A tryptophan on one strand of the target, an HNH endonuclease from Flavobacteriales, offers a broad aromatic face to a 91-residue minibinder. Every structure and binding outcome here comes from computation, and none has been measured.

Target sequence: MSDSWKEYEAEGLIEKRSFLVSKDGLVKKLYTGQDKYKILEGAINNGYRAIWVTKADGKRTAKYVHKMVAETFLPNKDNKEYVVHLDHNKLNNAMDNLKWATLDEWKEHNKDLFRMMKGRSRLDSIPNSKLTEAQVIRLKKKLIDPNRKTKISTLAKQFNISQGQVYRILRGENWAHIEVKKD

Starting binder: MKYIEEMSLEDFEFSLFMAGEVTVQDKEDDSTFYHVLKDGDGYYIAVQKASPEEYDDPNNELYVLEEVEDPTMEELFELLKKAIEKYREEN

Modelled complex:
């Protein structure tokens, strides 16, 4: 029984009725010739969770999970075209974290995220909370600095974590949601 | 944002490691962006038409150019370069 799963209406896709989405932001697909749905992980593009689909013309394109959930579960009386993440975590695609928005509202929501991150850390979103968000940002900036002379072992010491934790951050296994621009 | 012509293999590898994706802008058309995206055991090379000011708009369409299974990073980088050249010639 999949009370939380609904069929995603796949407009213009070759695999009509193949996708189910959940209120919690999961997507599963029934492949041609299979008898079970498989949960899709997908890719990350510009911070958003994306899955790959095939259009009726054979071209493959991305569908973003937050939009699939909103289109399936959230009324959209005003035909708004954007979906915002209320907690600013673009990977949290539960329906109660999503809201339809106009372009202007989406842009303003993005500005709020920028203002919220100045001088603040979000401890609740940090796995293994030995580091604050600000410390992670500083560590990542040092790691991507092409002129860095400081060894990984020294950085681990400076931030009071193991070398293994530094490498896990480098590999995107920890703190992947913290983006640091290369410059 | 970097153009592919300004990106070294080392830059490519580091960006892919740090973010799970690499994005470059087309030097000849500022509304065209190319991505390398990791998905499970493989990679996708994709193209996206977008406003330069809002390149991260999730309403911009993203189309697959190549699907690549189990490449070396050098192979993936060369495939990206080839995919861009092919796209430029066809569009």
């Amino acid at each position: 029984m999949s009370d939380s799963w609904k069929e995603y209406e796949a407009e213009g896709l070759i695999e009509k009725r193949s996708f189910l989405v959940s209120k919690d932001g999961l997507v599963k697909k029934l492949y041609t010739g299979q008898d079970k749905y498989k949960i899709l992980e997908g890719a990350i593009n510009n911070g958003y969770r994306a899955i790959w689909v095939t259009k009726a013309d054979g071209k493959r394109t991305a569908k973003y999970v937050h939009k699939m959930v909103a289109e399936t579960f959230l009324p959209n009386k005003d035909n708004k075209e954007y979906v915002v993440h209320l907690d600013h975590n673009k990977l949290n695609n539960a329906m109660d974290n999503l809201k339809w928005a106009t372009l202007d509202e989406w842009k303003e929501h993005n500005k709020d995220l920028f203002r919220m991150m100045k001088g603040r850390s979000r401890l609740d979103s940090i796995p293994n909370s030995k580091l604050t968000e600000a410390q992670v940002i500083r560590l990542k900036k040092k790691l991507i600095d092409p002129n860095r002379k400081t060894k990984i072992s020294t950085l681990a010491k400076q931030f009071n974590i193991s070398q293994g934790q530094v490498y896990r951050i480098l590999r995107g296994e920890n703190w992947a949601h913290i983006e640091v621009k290369k410059d | 944002m970097k153009y592919i012509e300004e990106m070294s293999l080392e830059d490519f590898e580091f960006s892919l490691f740090m973010a799970g994706e690499v994005t470059v802008q087309d030097k000849e058309d500022d509304s065209t962006f190319y991505h390398v995206l990791k998905d499970g055991d493989g990679y996708y090379i994709a193209v996206q038409k977008a406003s330069p000011e809002e390149y991260d708009d999730p309403n911009n369409e993203l189309y697959v150019l190549e699907e690549v299974e189990d490449p070396t990073m050098e192979e993936l980088f060369e495939l990206l370069k080839k995919a861009i050249e092919k796209y430029r010639e066809e569009n």

That tryptophan is target W52. Residues are the binder's unless marked as the target's. Each mutant is made from and compared with the reference, the best design so far.

After Y to W at position 63, how well does the binder bind? Probably about as well as before, the prediction says. On strand 4, Y63 hydrogen-bonds to target K55 and lies against target K59 and T61. The tryptophan only grazes target R60 and T61, but as the binder shifts, the Y55 backbone gains a hydrogen bond to target N46, which may compensate.

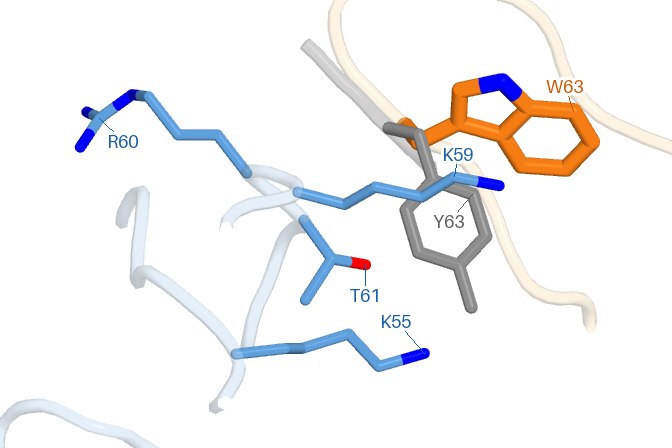
Y to W at position 63 beside target K55, K59, R60 and T61, with the old side chain gray, the new one orange and target residues blue. Here and below, any dashes link polar atoms that lie close in one sampled model; a bond that most other predictions lack is treated as absent in the text.

Should D to Q at position 11, D to N at 39 and L to Y at 62 be considered a gain-of-binding mutant? No, predicted binding falls sharply, and no reliable pose emerges. D11 has no stable target contact, whereas D39 hydrogen-bonds to target W52 and L62 nestles against target N45, W52 and A62. Tyrosine may crowd that spot, though no mutation is tested separately.

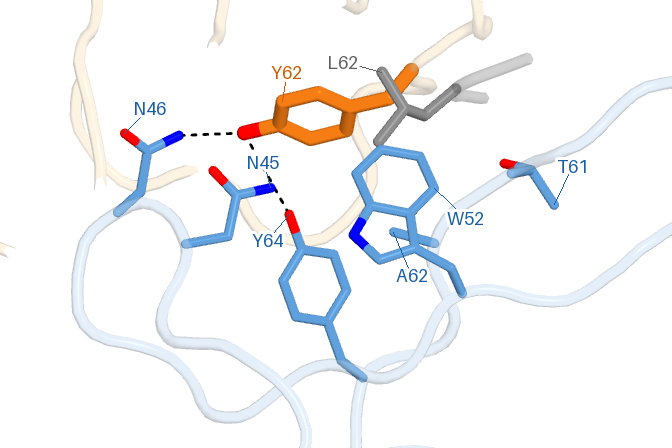
L to Y at position 62 near target N45, W52, T61, A62 and Y64.

Any binding penalty from F to M at position 14, A to T at 46 and Y to W at 63? None; the prediction is a bonus, and this mutant becomes the reference. Helix position 14 loses a faint contact, and W63 rests on target T61. On strand 3, T46 reaches target W52, which alanine does not. That added packing is a plausible cause, since W63 alone is neutral, but the pose also moves and the credit remains unassigned.

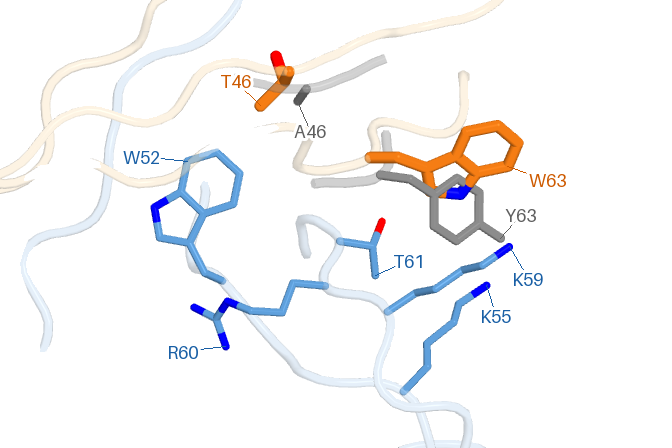
Y to W at position 63 and A to T at 46, with target W52, K55, K59, R60 and T61.

After K to L at position 38, D to P at 56 and L to V at 62, how well does the binder bind? Probably less well, by prediction. In a shifted pose, L38 meets target Q163 and Y167, and P56 still touches target N46. The shorter V62 keeps its backbone hydrogen bonds but loses leucine's packing on target N45, W52 and A62, a possible source of the loss.

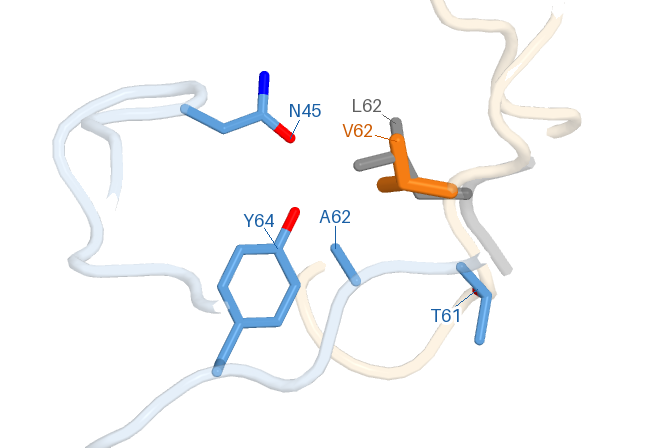
L to V at position 62 near target N45, T61, A62 and Y64, with the old binder superimposed on the new pose.

Should E to D at position 21, G to K at 40 and N to Q at 59 count as a gain-of-binding mutant? No, it loses much of its predicted binding. D21 gives up the hydrogen bonds to target N45 and N46, while K40 only brushes the target. The longer Q59 retains contact with target E81 and Y82 but misses the hydrogen bond to target K67. These losses, and a change of pose, may add up.

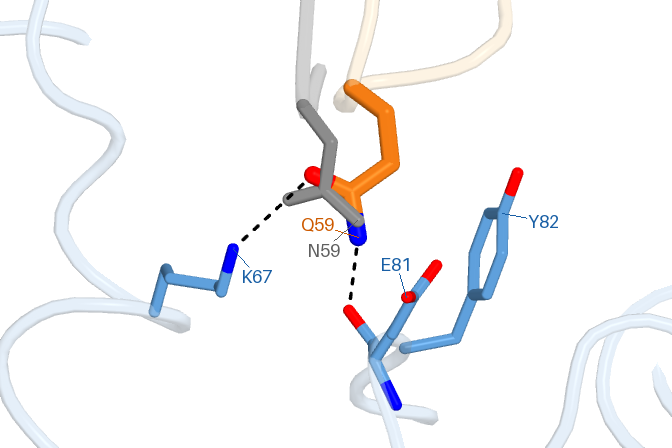
N to Q at position 59 with target K67, E81 and Y82.

Any binding penalty from D to L at position 39, Q to N at 48 and Y to T at 55? Yes, a large predicted penalty, with no dependable pose. Q48 makes only glancing contacts, and Y55 leans on target N46. Leucine removes a negative charge near target E41, but cannot replace the D39 hydrogen bonds to target W52 and the target G42 backbone, which may matter more.

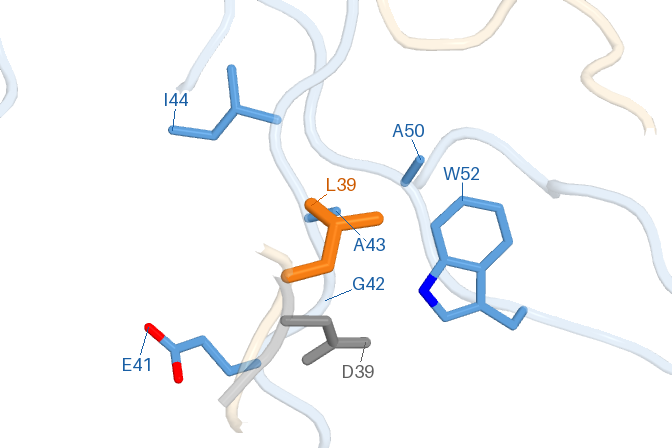
D to L at position 39 near target E41, G42 and W52, with the mutant superimposed on the earlier pose.

After G to N at position 20, E to V at 21 and N to W at 60, how does the binder fare? It is expected to bind less well. The binder shifts, N20 just reaches target Q163, and neither V21 nor W60 holds a contact. The E21 hydrogen bonds go, as may the loop flexibility that glycine allows; the causes cannot be separated.

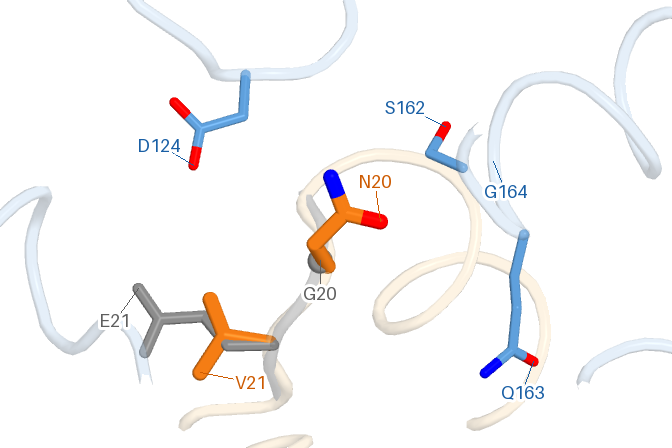
E to V at position 21 and G to N at 20 near target D124, S162, Q163 and G164, with the old binder superimposed on the new pose.

Should L to Y at position 37 be considered a gain-of-binding mutant? No, modelled binding drops steeply. Both side chains on strand 2 pack against target N45 and W52, but with tyrosine the backbone hydrogen bond between L62 and target A62 disappears. The larger ring probably wedges the neighbouring backbones apart.

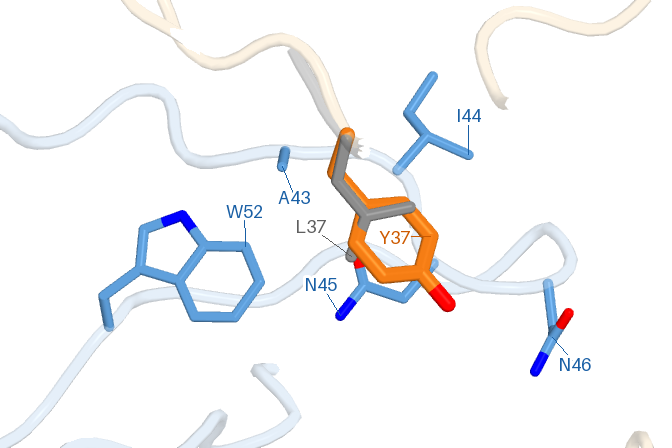
L to Y at position 37 near target N45, N46 and W52, with the old binder superimposed on the new pose.

Any binding penalty from E to L at position 21? None is predicted, and no bonus either. The pose adjusts, and leucine merely skims target I44 and N45. The glutamate's hydrogen bonds on strand 1 therefore seem dispensable, and are unlikely by themselves to explain the earlier losses.

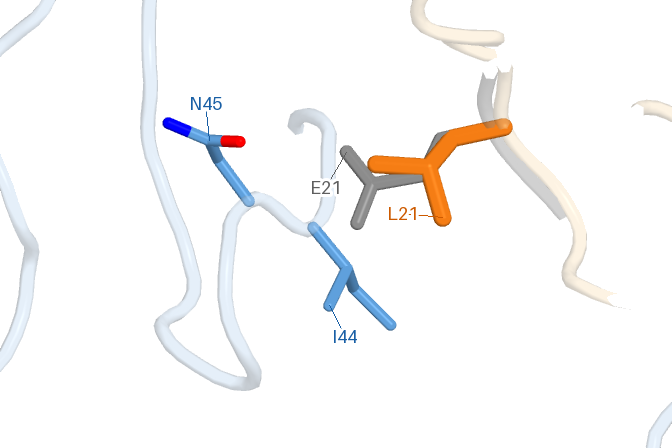
E to L at position 21 near target I44 and N45, with the old binder superimposed on the new pose.

After K to T at position 38, how well does the binder bind? Probably less well, according to the model. Neither residue has much target contact, but the pose shifts and neighbouring D39 loses its hydrogen bonds to target G42 and W52. The cost seems indirect, and a new contact between D70 and target K151 does not offset it.

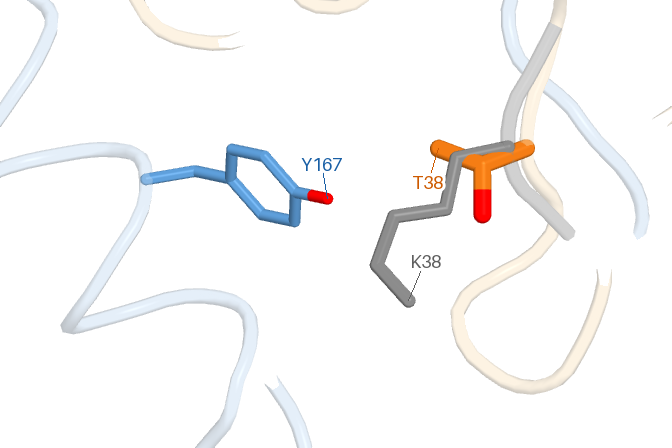
K to T at position 38 with target Y167, the old binder superimposed on the new pose.

Should E to A at position 21, Y to V at 55 and P to F at 58 count as a gain-of-binding mutant? No, it loses predicted binding. A21 drops the glutamate's hydrogen bonds, and V55 meets target N46 through its backbone instead of packing. P58 sits among target Y48, Y64, H66 and W106; phenylalanine adds target K67, Y82 and V83. That wider reach may not make up for losing proline's loop rigidity, though the three mutations are confounded.

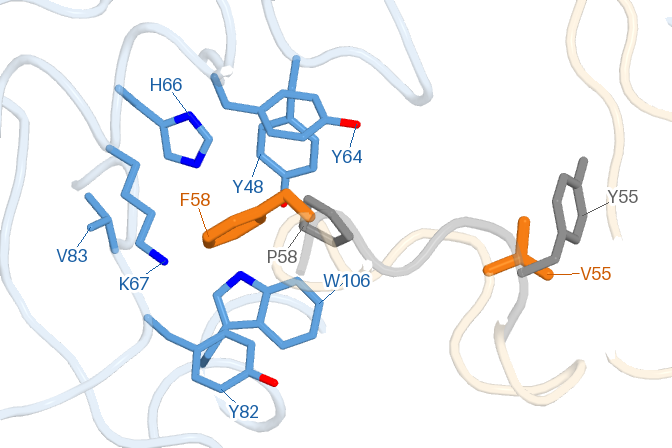
P to F at position 58 and Y to V at 55, with target Y48, Y64, H66, K67, Y82, V83 and W106.

Any binding penalty from H to Y at position 35? None; it brings a computed bonus and becomes the reference. On strand 2, histidine hydrogen-bonds to target N45. Tyrosine instead both hydrogen-bonds to and packs against target N46, so its longer reach appears to suit this loop.

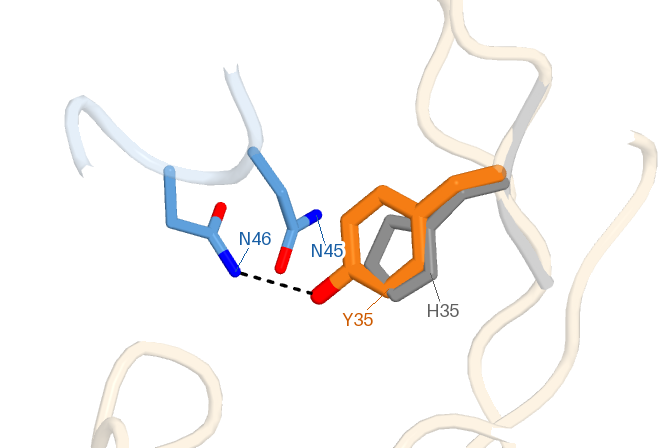
H to Y at position 35 with target N45 and N46.

After L to F at position 9, D to N at 41 and D to N at 57, how well does the binder bind? The prediction is about as well as before. Positions 9 and 41 make no lasting target contact. Despite a shifted pose, N57 preserves the hydrogen bond to target Y82 and the packing on target Y82 and W106, suggesting that this loop position needs no charge.

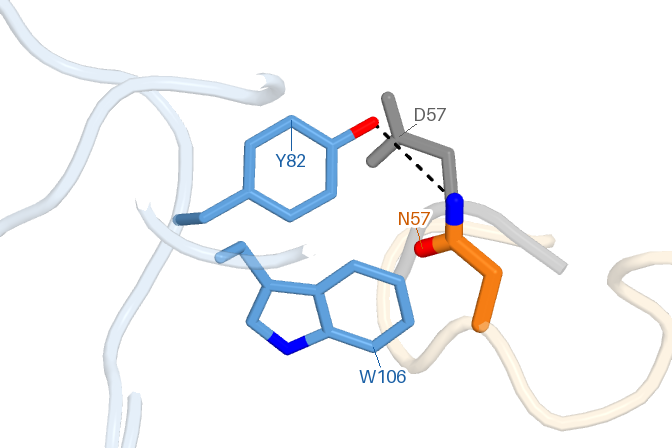
D to N at position 57 with target Y82 and W106.

Should E to L at position 21, K to R at 38 and P to L at 58 count as a gain-of-binding mutant? No, the predicted loss is large. The binder moves, L21 lands on target P127, and R38 stays peripheral. L58 loses target H66 and W106, and Y35 lets go of target N46. Since L21 was tolerated alone, suspicion falls on the other mutations or the combination.

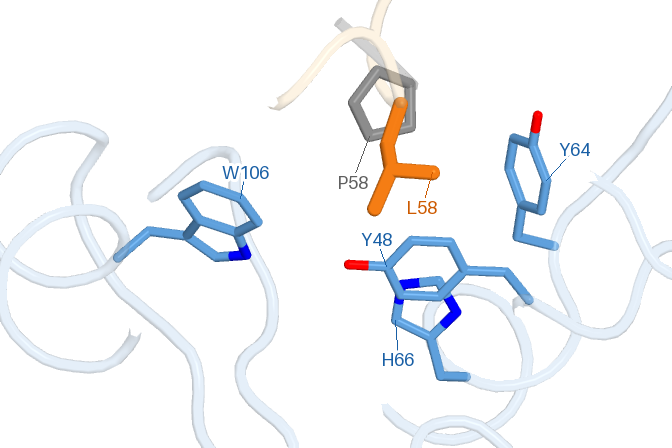
P to L at position 58 with target Y48, Y64, H66 and W106.

Any binding penalty from D to G at position 56? The model gives neither penalty nor bonus. Packing on target N46 fades at loop position 56 and at Y35 and Y55, but Y55 gains a hydrogen bond to it, perhaps an even trade.

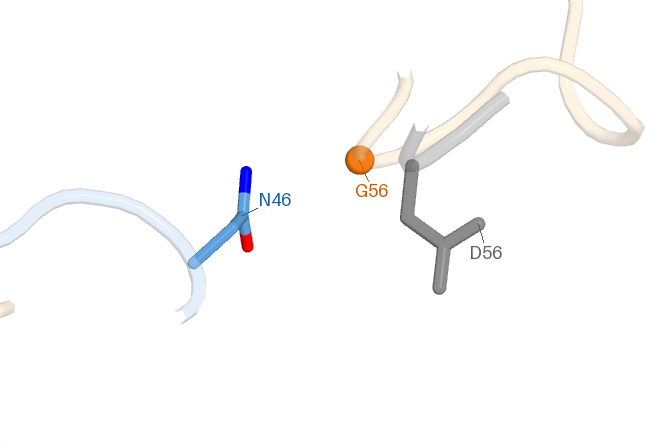
D to G at position 56 with target N46.

After Y to R at position 55, L to Q at 62 and V to F at 64, how well does the binder bind? Far less well, by prediction. R55 hydrogen-bonds to target N46, and Q62 to target N45 and Y64. However, the pose shifts, Q62 loses the backbone pairing with target A62, and both F64 and D39 lose their contacts with target W52. New polar bonds seem a poor substitute for the original close fit.

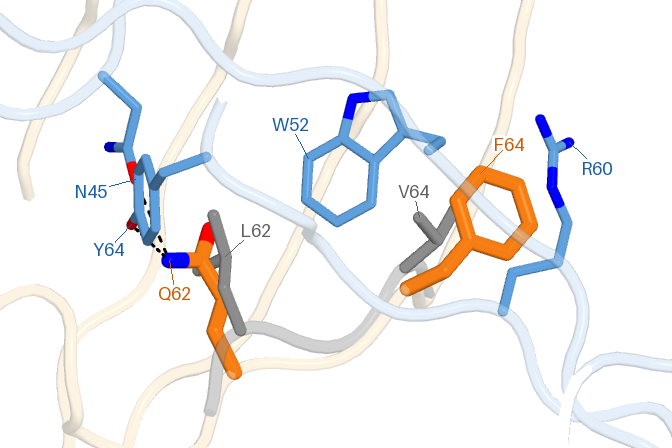
L to Q at position 62 and V to F at 64 near target N45, W52, R60 and Y64, with the old binder superimposed on the new pose.

The best design carries F to M at position 14, H to Y at 35, A to T at 46 and Y to W at 63. It is predicted to bind better than the start, with a confidently modelled interface.

Final binder: MKYIEEMSLEDFEMSLFMAGEVTVQDKEDDSTFYYVLKDGDGYYITVQKASPEEYDDPNNELWVLEEVEDPTMEELFELLKKAIEKYREEN

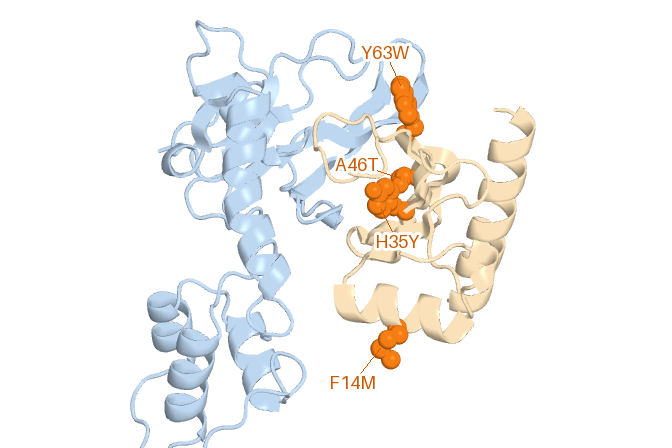
The whole final complex, with the target pale blue, the binder pale orange and side chains that differ from the start as orange spheres.

The predictions favor a snug cover for target W52, made of L37, Y44, T46, L62 and V64, with D39 supplying a hydrogen bond. They favor backbone pairing of L62 and V64 with target A62 and R60, flanked by salt bridges from E61 and E67 to target K55 and R60. Tyrosine at 35 suits target N46. In the loop, the preferred design keeps P58 among the target's aromatic rings, N59 bonded to target K67, E54 paired with target K107, and aspartate or asparagine at 57 against target Y82.

Positions 21, 56 and 63 tolerate some change. The clearest things to avoid are tyrosine's bulk at 37 and threonine at 38. Replacing D39, P58, N59, L62 or V64 also looks risky, although that evidence comes only from combined mutations.